# Mutating a minibinder against a YqgF/RNase H-like protein

The target is a bacterial YqgF/RNase H-like domain-containing protein.

Target sequence: MTFSEFSPTQPVILGFDPGKDKCGLAVMGLDRQLYYHQVVTAQKAIATIETLRQQFPVSLLVMGNQTTSKQWKQQLREALVEQLSIILVDERYSTLEARDRYWQMYPAKGLTKLLPQGMRQPPRPIDDIVALLLIERYLNRLTTNVEG

Starting binder: QFEEEFERLRRRRRRLRRIARIFIAIMADPANQFLDEVDDDDDDSSSSSSDDDAFEFLINAIRNRRAFARFLAAELGELRDDFRELLDEAAAQ

Backbone model:
């Protein structure tokens, strides 16, 4: 996940996949370098976001466009010490994509390799992988426009 | 020779240019601009707090630009030093 030597911290994007009980968080550089991804309890989500903002130069937050997104957006605006730009991104099919991405990041071992990829279930929640995919969706939109 | 090391530095410089272009695109993105609008789902219109929101947006935008400028200055300085050192080593051969 991280490189073997320290790199200067570029501007980063914080990805947030909110949920009722669990939330996914990811921190990604503009060159798509992944600095952080974890699933946290919903109770700890805002405190963890504040901790990440102290560690990394977070330029904006990307969140899925769900029914509860307005509530989370309001909670963030009220709870964060300093304002943070929040961009909503289409999250359709992101959970299916995150399952496939999990196995790309953590190749299957043992008997799990005998199953077709569509039948392999990750051994843990993958809300953090949804979060990083939301960042990538935002970057894809921008890089398509920038590169042509 | 030194060709492989020069190419490594050129790749690092190209990566830095890409990061800069993406940062500029983020700062210019209409979705990331301040809009003094209320949500259509909320009929309670209020303009009394829009000055506070605009100020906070401006502070965040300045912070982002300053953080990027610090990153860019550090990376460009290191690149310049590394290129100079490699050129000096090649010339001493």
């Amino acid at each position: 996940m991280t490189f073997s030597e320290f790199s200067p911290t570029q501007p980063v994007i914080l990805g947030f996949d909110p949920g009722k009980d669990k939330c996914g968080l990811a921190v990604m550089g503009l060159d798509r370098q992944l600095y952080y991804h974890q699933v946290v309890t919903a109770q700890k989500a805002i405190a963890t976001i504040e901790t990440l903002r102290q560690q990394f130069p977070v330029s904006l937050l990307v969140m899925g466009n769900q029914t509860t997104s307005k509530q989370w957006k309001q909670q963030l605006r009220e709870a964060l010490v300093e304002q943070l730009s929040i961009i909503l991104v289409d999250e359709r099919y992101s959970t299916l994509e995150a399952r496939d991405r999990y196995w790309q990041m953590y190749p299957a071992k043992g008997l799990t390799k005998l199953l077709p990829q569509g039948m392999r279930q990750p051994p843990r929640p993958i809300d953090d992988i949804v979060a990083l995919l939301l960042i990538e969706r935002y970057l894809n939109r921008l890089t398509t426009n920038v590169e042509g | 020779q030194f060709e492989e090391e020069f190419e490594r530095l050129r790749r690092r410089r190209r990566r830095l240019r890409r990061i800069a272009r993406i940062f500029i695109a983020i700062m210019a993105d209409p979705a990331n601009q301040f809009l003094d609008e209320v949500d259509d789902d909320d009929d309670d219109s209020s303009s009394s707090s829009s000055d506070d929101d605009a100020f906070e947006f401006l502070i965040n935008a300045i912070r982002n630009r300053r953080a990027f400028a610090r990153f860019l200055a550090a990376e460009l300085g290191e690149l310049r030093d590394d290129f100079r050192e490699l050129l000096d080593e090649a010339a001493a051969q």

All structures and binding effects described here are computed, not measured.

## 1. N32D, E56T, R63H

With N32D, E56T and R63H in the binder, predicted affinity decreases from the starting baseline. Loop residue N32 hydrogen-bonds to target S85 and rests against target I87, while aspartate holds neither contact. On binder helix 2, T56 still meets target Q83, but the shorter, mostly neutral H63 loses arginine's salt bridge to target E82. Either polar loss could explain the decline.

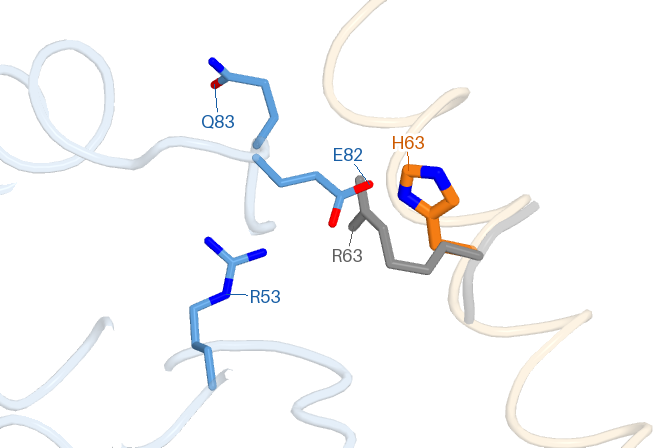
R63H beside target R53, E82 and Q83, with the old side chain gray, the new one orange and target residues blue. In every panel, a dashed line is a polar contact in that particular model; the text counts only contacts that most of the models share.

## 2. R21N, I22T, E56K, R63S

R21N, I22T, E56K and R63S leave predicted affinity about unchanged, so the baseline stays. On binder helix 1, N21 lets go of target V146, and T22 keeps target L30 but not T143. Binder K56 moves from target Q83 to E82, and S63 gives up the salt bridge. A new hydrogen bond from binder N60 to the target Q83 backbone may help offset these losses.

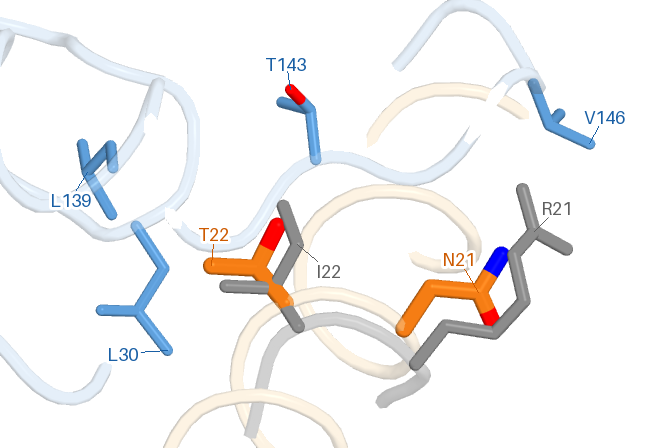
I22T and R21N with target L30, L139, T143 and V146.

## 3. N32L, E56T, F57Y, F68I

The predicted effect of N32L, E56T, F57Y and F68I is strongly negative. Binder L32 retains target I87 but cannot hydrogen-bond through its side chain to target S85, which now bonds to binder Y57. Binder T56 leaves target Q83, while I68 stays against target P11. The unmutated binder F23 loses target P11 and L30, suggesting disturbed hydrophobic packing that the new bond cannot repay.

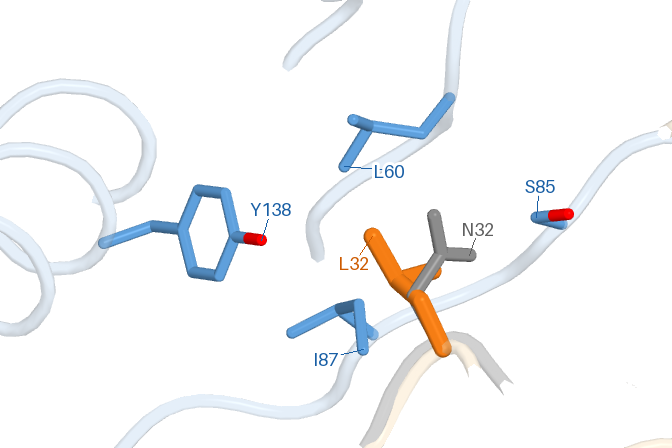
N32L with target L60, S85, I87 and Y138.

## 4. N32D, E56R, F57L, F71H

Combining N32D, E56R, F57L and F71H decreases predicted affinity sharply, and the mutant cannot be placed reliably on the target. In the baseline, F71 on binder helix 2 lies across target T9, Q10 and P11. A more polar histidine may suit that loop poorly, though N32D also alters a hydrogen-bonding partner of target S85.

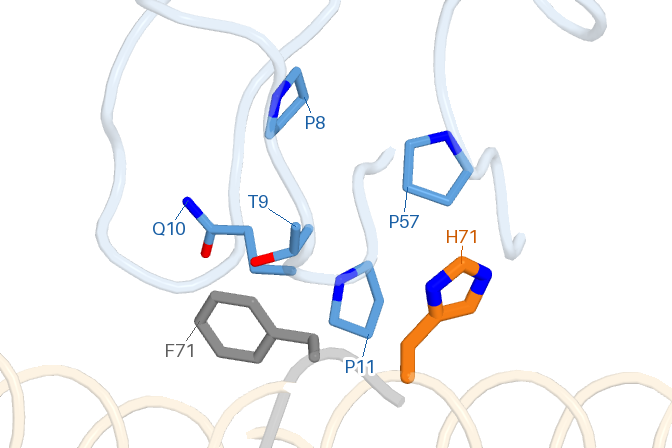
F71H with target P8, T9, Q10, P11 and P57.

## 5. D41N, S45M, F57H, E75N

D41N, S45M, F57H and E75N have a large negative predicted effect. Binder F57 only grazes target S85, and the other positions have no stable target contact before or after. Elsewhere, binder N64 loses target S59 and binder F68 loses target P11. Helix 2 may sit less well, but the mutated residues' own contacts do not explain why.

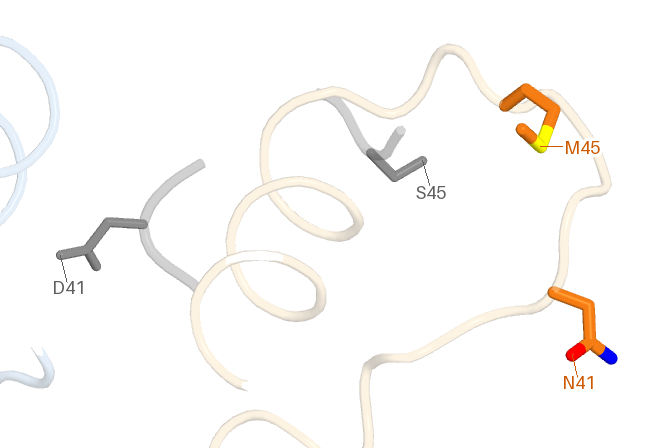
D41N and S45M, with the old binder overlaid on the new pose and no target residue near enough to draw.

## 6. L9I, I26L, Q33F, E56D

For L9I, I26L, Q33F and E56D, predicted affinity increases, and this mutant becomes the baseline. On binder helix 1, I26 contacts target L30, L60, Y138 and L142, whereas L26 keeps target L60 and reaches I13 and S59. Leucine branches farther from the backbone, which may fit this largely nonpolar patch better.

Binder D56 retains target Q83, and I9 and F33 make no lasting contact. Binder R63 gains a hydrogen bond to the target Q83 backbone while losing its packing against target E82, and binder N32 loosens from target I87. No single mutation can take the credit.

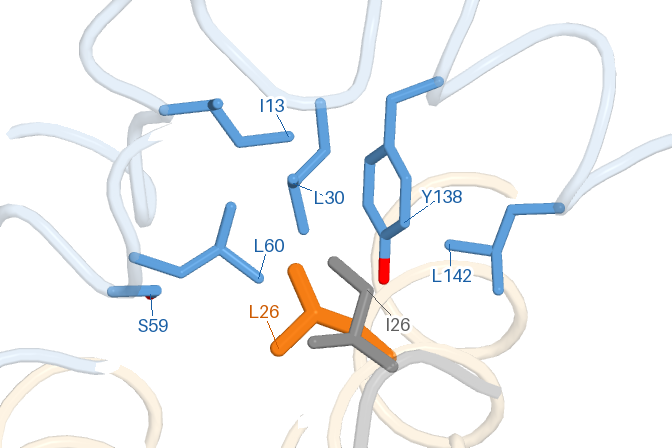
I26L with target I13, L30, S59, L60, Y138 and L142.

## 7. D51A, E75N, E78K

D51A, E75N and E78K bring a steep decrease in predicted affinity, with no dependable model of the complex. All remove acidic side chains from binder helix 2, but only E78 has a baseline contact, a hydrogen bond to target S7. Losing that bond or shifting the helix's charge could be responsible.

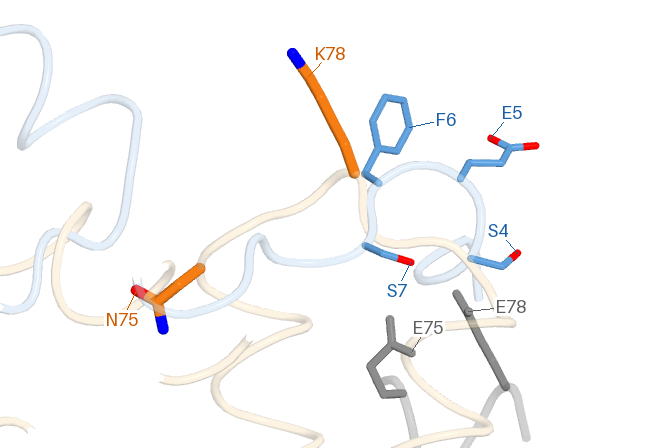
E78K and E75N overlaid on the baseline pose, near target S4, E5, F6 and S7.

## 8. D56S, N64D, F71Y

Under D56S, N64D and F71Y, the predicted effect is strongly negative and the binding mode is uncertain. Binder N64 hydrogen-bonds to the target S59 backbone in the baseline. If its amide is the donor, aspartate cannot substitute. F71Y also adds a hydroxyl where the ring meets target T9, Q10 and P11, and D56S shortens the residue beside target Q83.

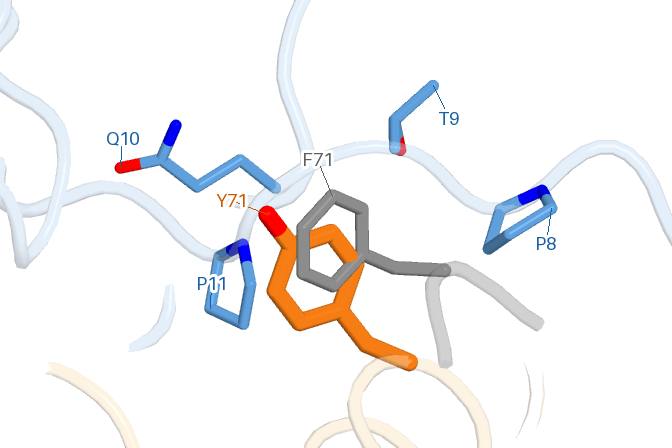
F71Y with target P8, T9, Q10 and P11.

## 9. R15L, I19F, F34M, F68Y

The R15L, I19F, F34M and F68Y mutant shows a large decrease in predicted affinity and no trustworthy placement. Leucine cannot reproduce the salt bridge from binder R15 to target D31. One helical turn along, phenylalanine may crowd the spot where binder I19 meets target L30 and D31. F68Y also adds polarity near target P11.

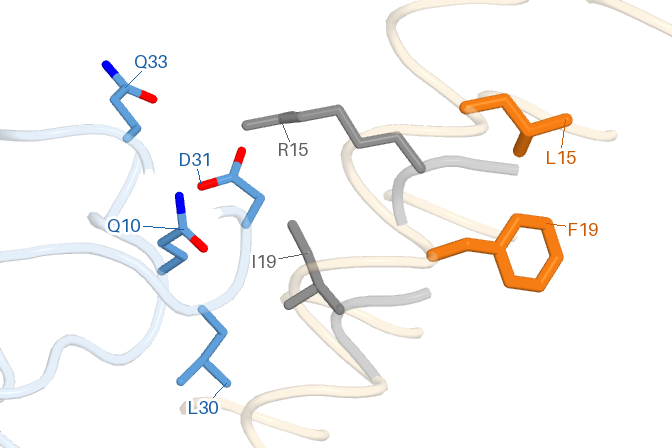
I19F and R15L overlaid on the baseline pose, with target Q10, L30, D31 and Q33.

## 10. I19E, I22L, F71Y, E78D

Together, I19E, I22L, F71Y and E78D have a strongly negative predicted effect, leaving the pose unresolved. I19E would put a negative charge beside the target's nonpolar L30 and acidic D31, a plausible mismatch. F71Y again accompanies a large loss, but is not tested alone.

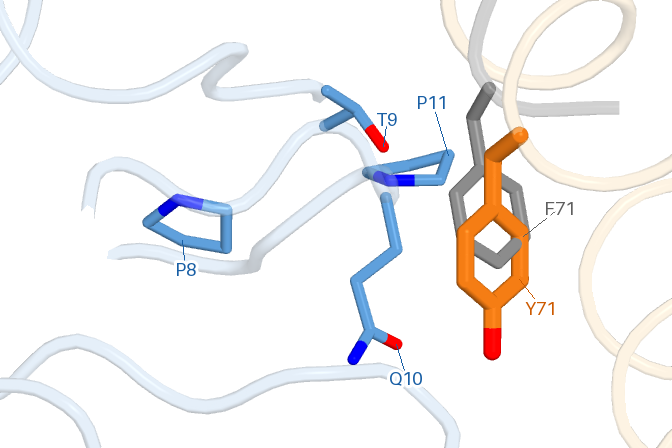
F71Y beside the target stretch from P8 to P11.

## 11. I19L, A67G, F68I

With I19L, A67G and F68I, predicted affinity decreases greatly and no reliable complex emerges. The mutations reshape binder side chains that meet target L30 and D31 (position 19) and target P11 (position 68). Binder A67 only brushes target P57, but glycine may destabilize helix 2. Keeping these positions nonpolar is apparently not enough.

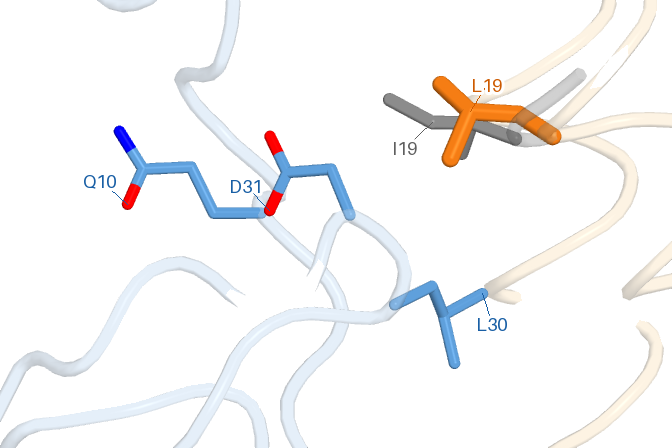
I19L with target Q10, L30 and D31.

## 12. I22V, N64D, F71S

I22V, N64D and F71S give a large negative predicted effect, and the new contacts cannot be assigned. Valine shortens the binder side chain lying against target L30 and T143, while serine removes the ring covering target T9 to P11. Reduced packing may compound a disrupted bond between binder position 64 and target S59.

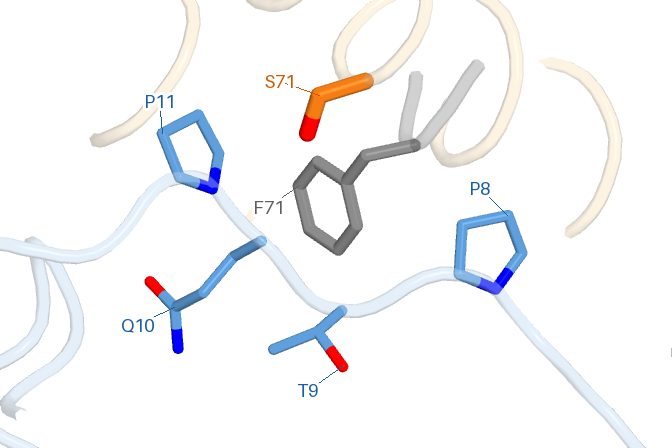
F71S overlaid on the baseline pose, with target P8, T9, Q10 and P11.

## 13. D29K, N32E, R63Q, R70F

After D29K, N32E, R63Q and R70F, predicted affinity decreases sharply and the binder's position is in doubt. In the baseline, binder loop residue D29 hydrogen-bonds to target Y138, and binder R63 pairs with target E82. Reversing the first charge and neutralizing the second may weaken both polar attachments at once.

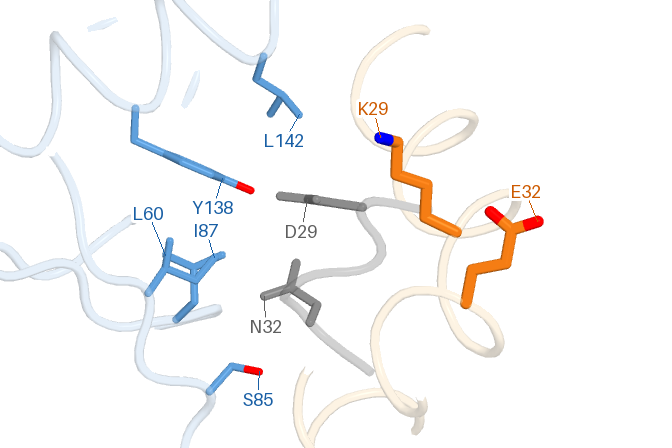
D29K and N32E overlaid on the baseline pose, with target L60, S85, I87, Y138 and L142.

## 14. E37K, A67K, R70Y

The predicted effect of E37K, A67K and R70Y is negative. Binder K67 makes fuller contact with target P57 than alanine does, Y70 keeps arginine's contact with target P8, and K37 has no stable partner. Binder R63 regains packing against target E82 and moves clear of the target's positive R53, but loses its bond to the target Q83 backbone. That loss may outweigh the gains.

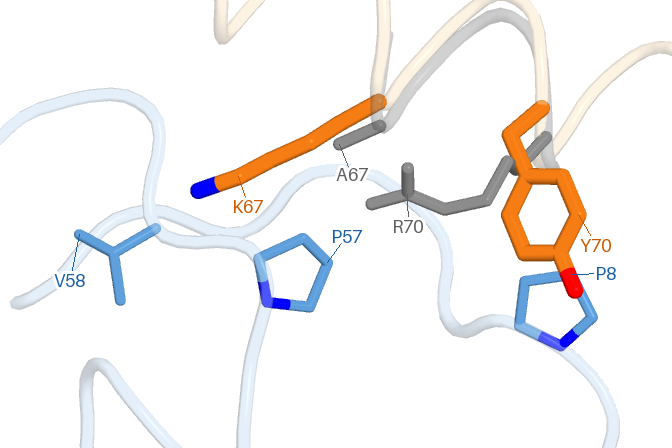
A67K and R70Y with target P8, P57 and V58.

## 15. A25R, F55R, A61R

The predicted effect of A25R, F55R and A61R is positive, and all three join the baseline. On binder helix 1, R25 lies against target L142 as alanine does, while positions 55 and 61 on helix 2 remain without stable target contacts.

The gains appear in the binder's loop, where N32 hydrogen-bonds to target Y138 and D36 forms a salt bridge with target R77. The added positive charge may help position this very acidic loop, but that is an inference, and the mutations are not separated.

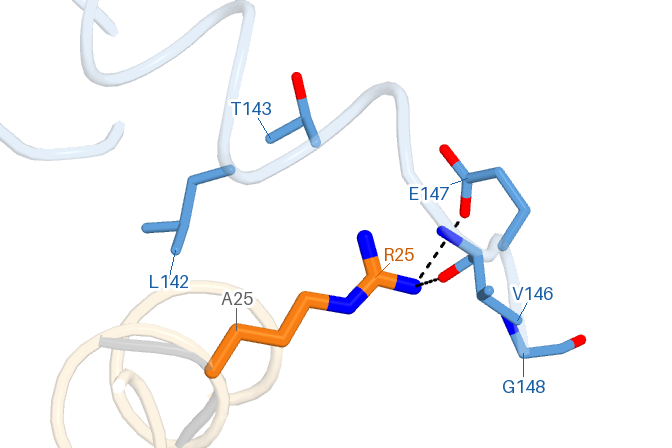
A25R with target L142, T143, V146, E147 and G148.

## 16. R15G, I19A, R25P, N32Q

R15G, I19A, R25P and N32Q decrease predicted affinity steeply, with no convincing pose. Glycine removes the charge that pairs with target D31, and alanine trims the side chain touching target Q10, L30 and D31. Glycine and proline may also destabilize binder helix 1, while the longer Q32 may misalign the bond to target Y138.

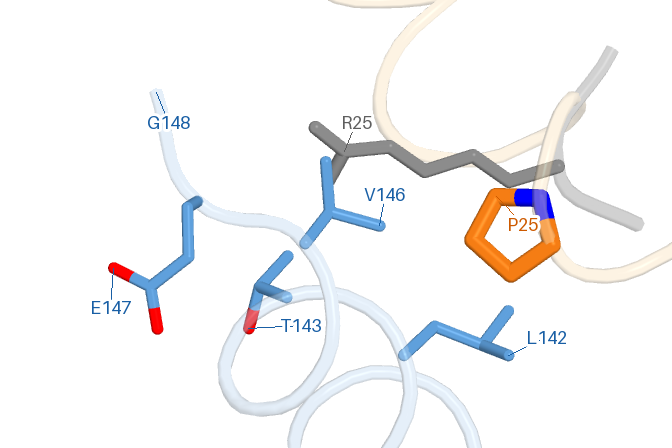
R25P with target L142, T143, V146, E147 and G148.

## 17. D29Y, A31E, R63K, A67Y

For D29Y, A31E, R63K and A67Y, predicted affinity decreases and the pose shifts. Binder Y29 touches target L142 and N145 but loses the bond to Y138. Binder K63 keeps the salt bridge to target E82 without the bond to Q83, and E31 has no stable contact.

Binder Y67 bonds to the target T9 backbone and meets target P11 and P57, while binder D53 and D56 replace D36 in pairing with target R77. However, binder L26 leaves target I13 and S59, so the new contacts may come at the cost of helix 1's fit.

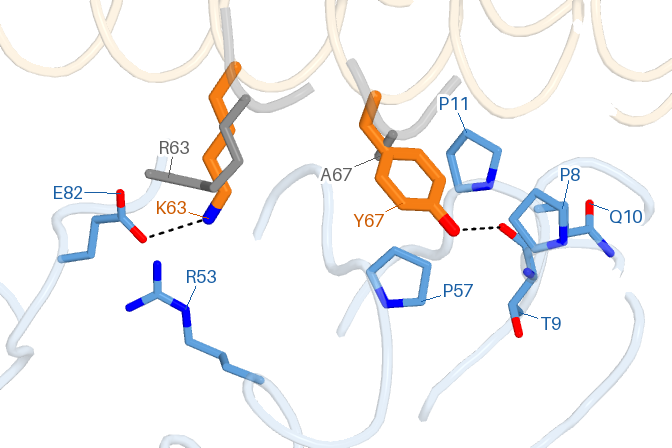
R63K and A67Y with target T9, P11, R53, P57 and E82.

## Final design

The best design is mutant 15, with higher predicted affinity than the start and a confidently modelled interface. It carries L9I, A25R, I26L, Q33F, F55R, E56D and A61R.

Final binder: QFEEEFERIRRRRRRLRRIARIFIRLMADPANFFLDEVDDDDDDSSSSSSDDDARDFLINRIRNRRAFARFLAAELGELRDDFRELLDEAAAQ

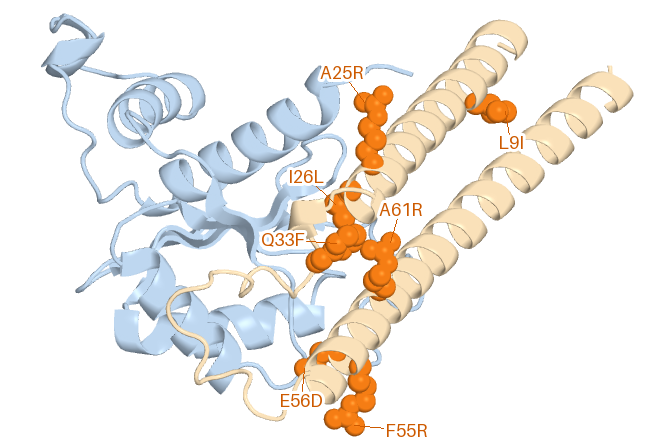
The final complex, with the target pale blue, the binder pale orange and side chains that differ from the start as orange spheres.

## What the target wants

Because every mutant combines mutations, preferences at single positions are inferred. The predictions favor a hydrophobic face on binder helix 1, with I19, I22 and F23 around target L30, and leucine at 26 reaching target I13, S59 and L60. On helix 2, they favor phenylalanines at 68 and 71 against the target loop around P11.

Around this packing, they favor matched polar partners. Binder R15, D36 and R63 form salt bridges with target D31, R77 and E82, respectively, although one mutant loses R63 at little net cost. Binder D29 and N32 hydrogen-bond to target Y138, binder N60 to target S85, and binder N64 to the target S59 backbone.

The predictions disfavor combinations that put acids at binder positions 19, 32 or 64, polar groups at 71, or glycine or proline in the helices. They also favor preserving the existing packing over adding contacts that displace it.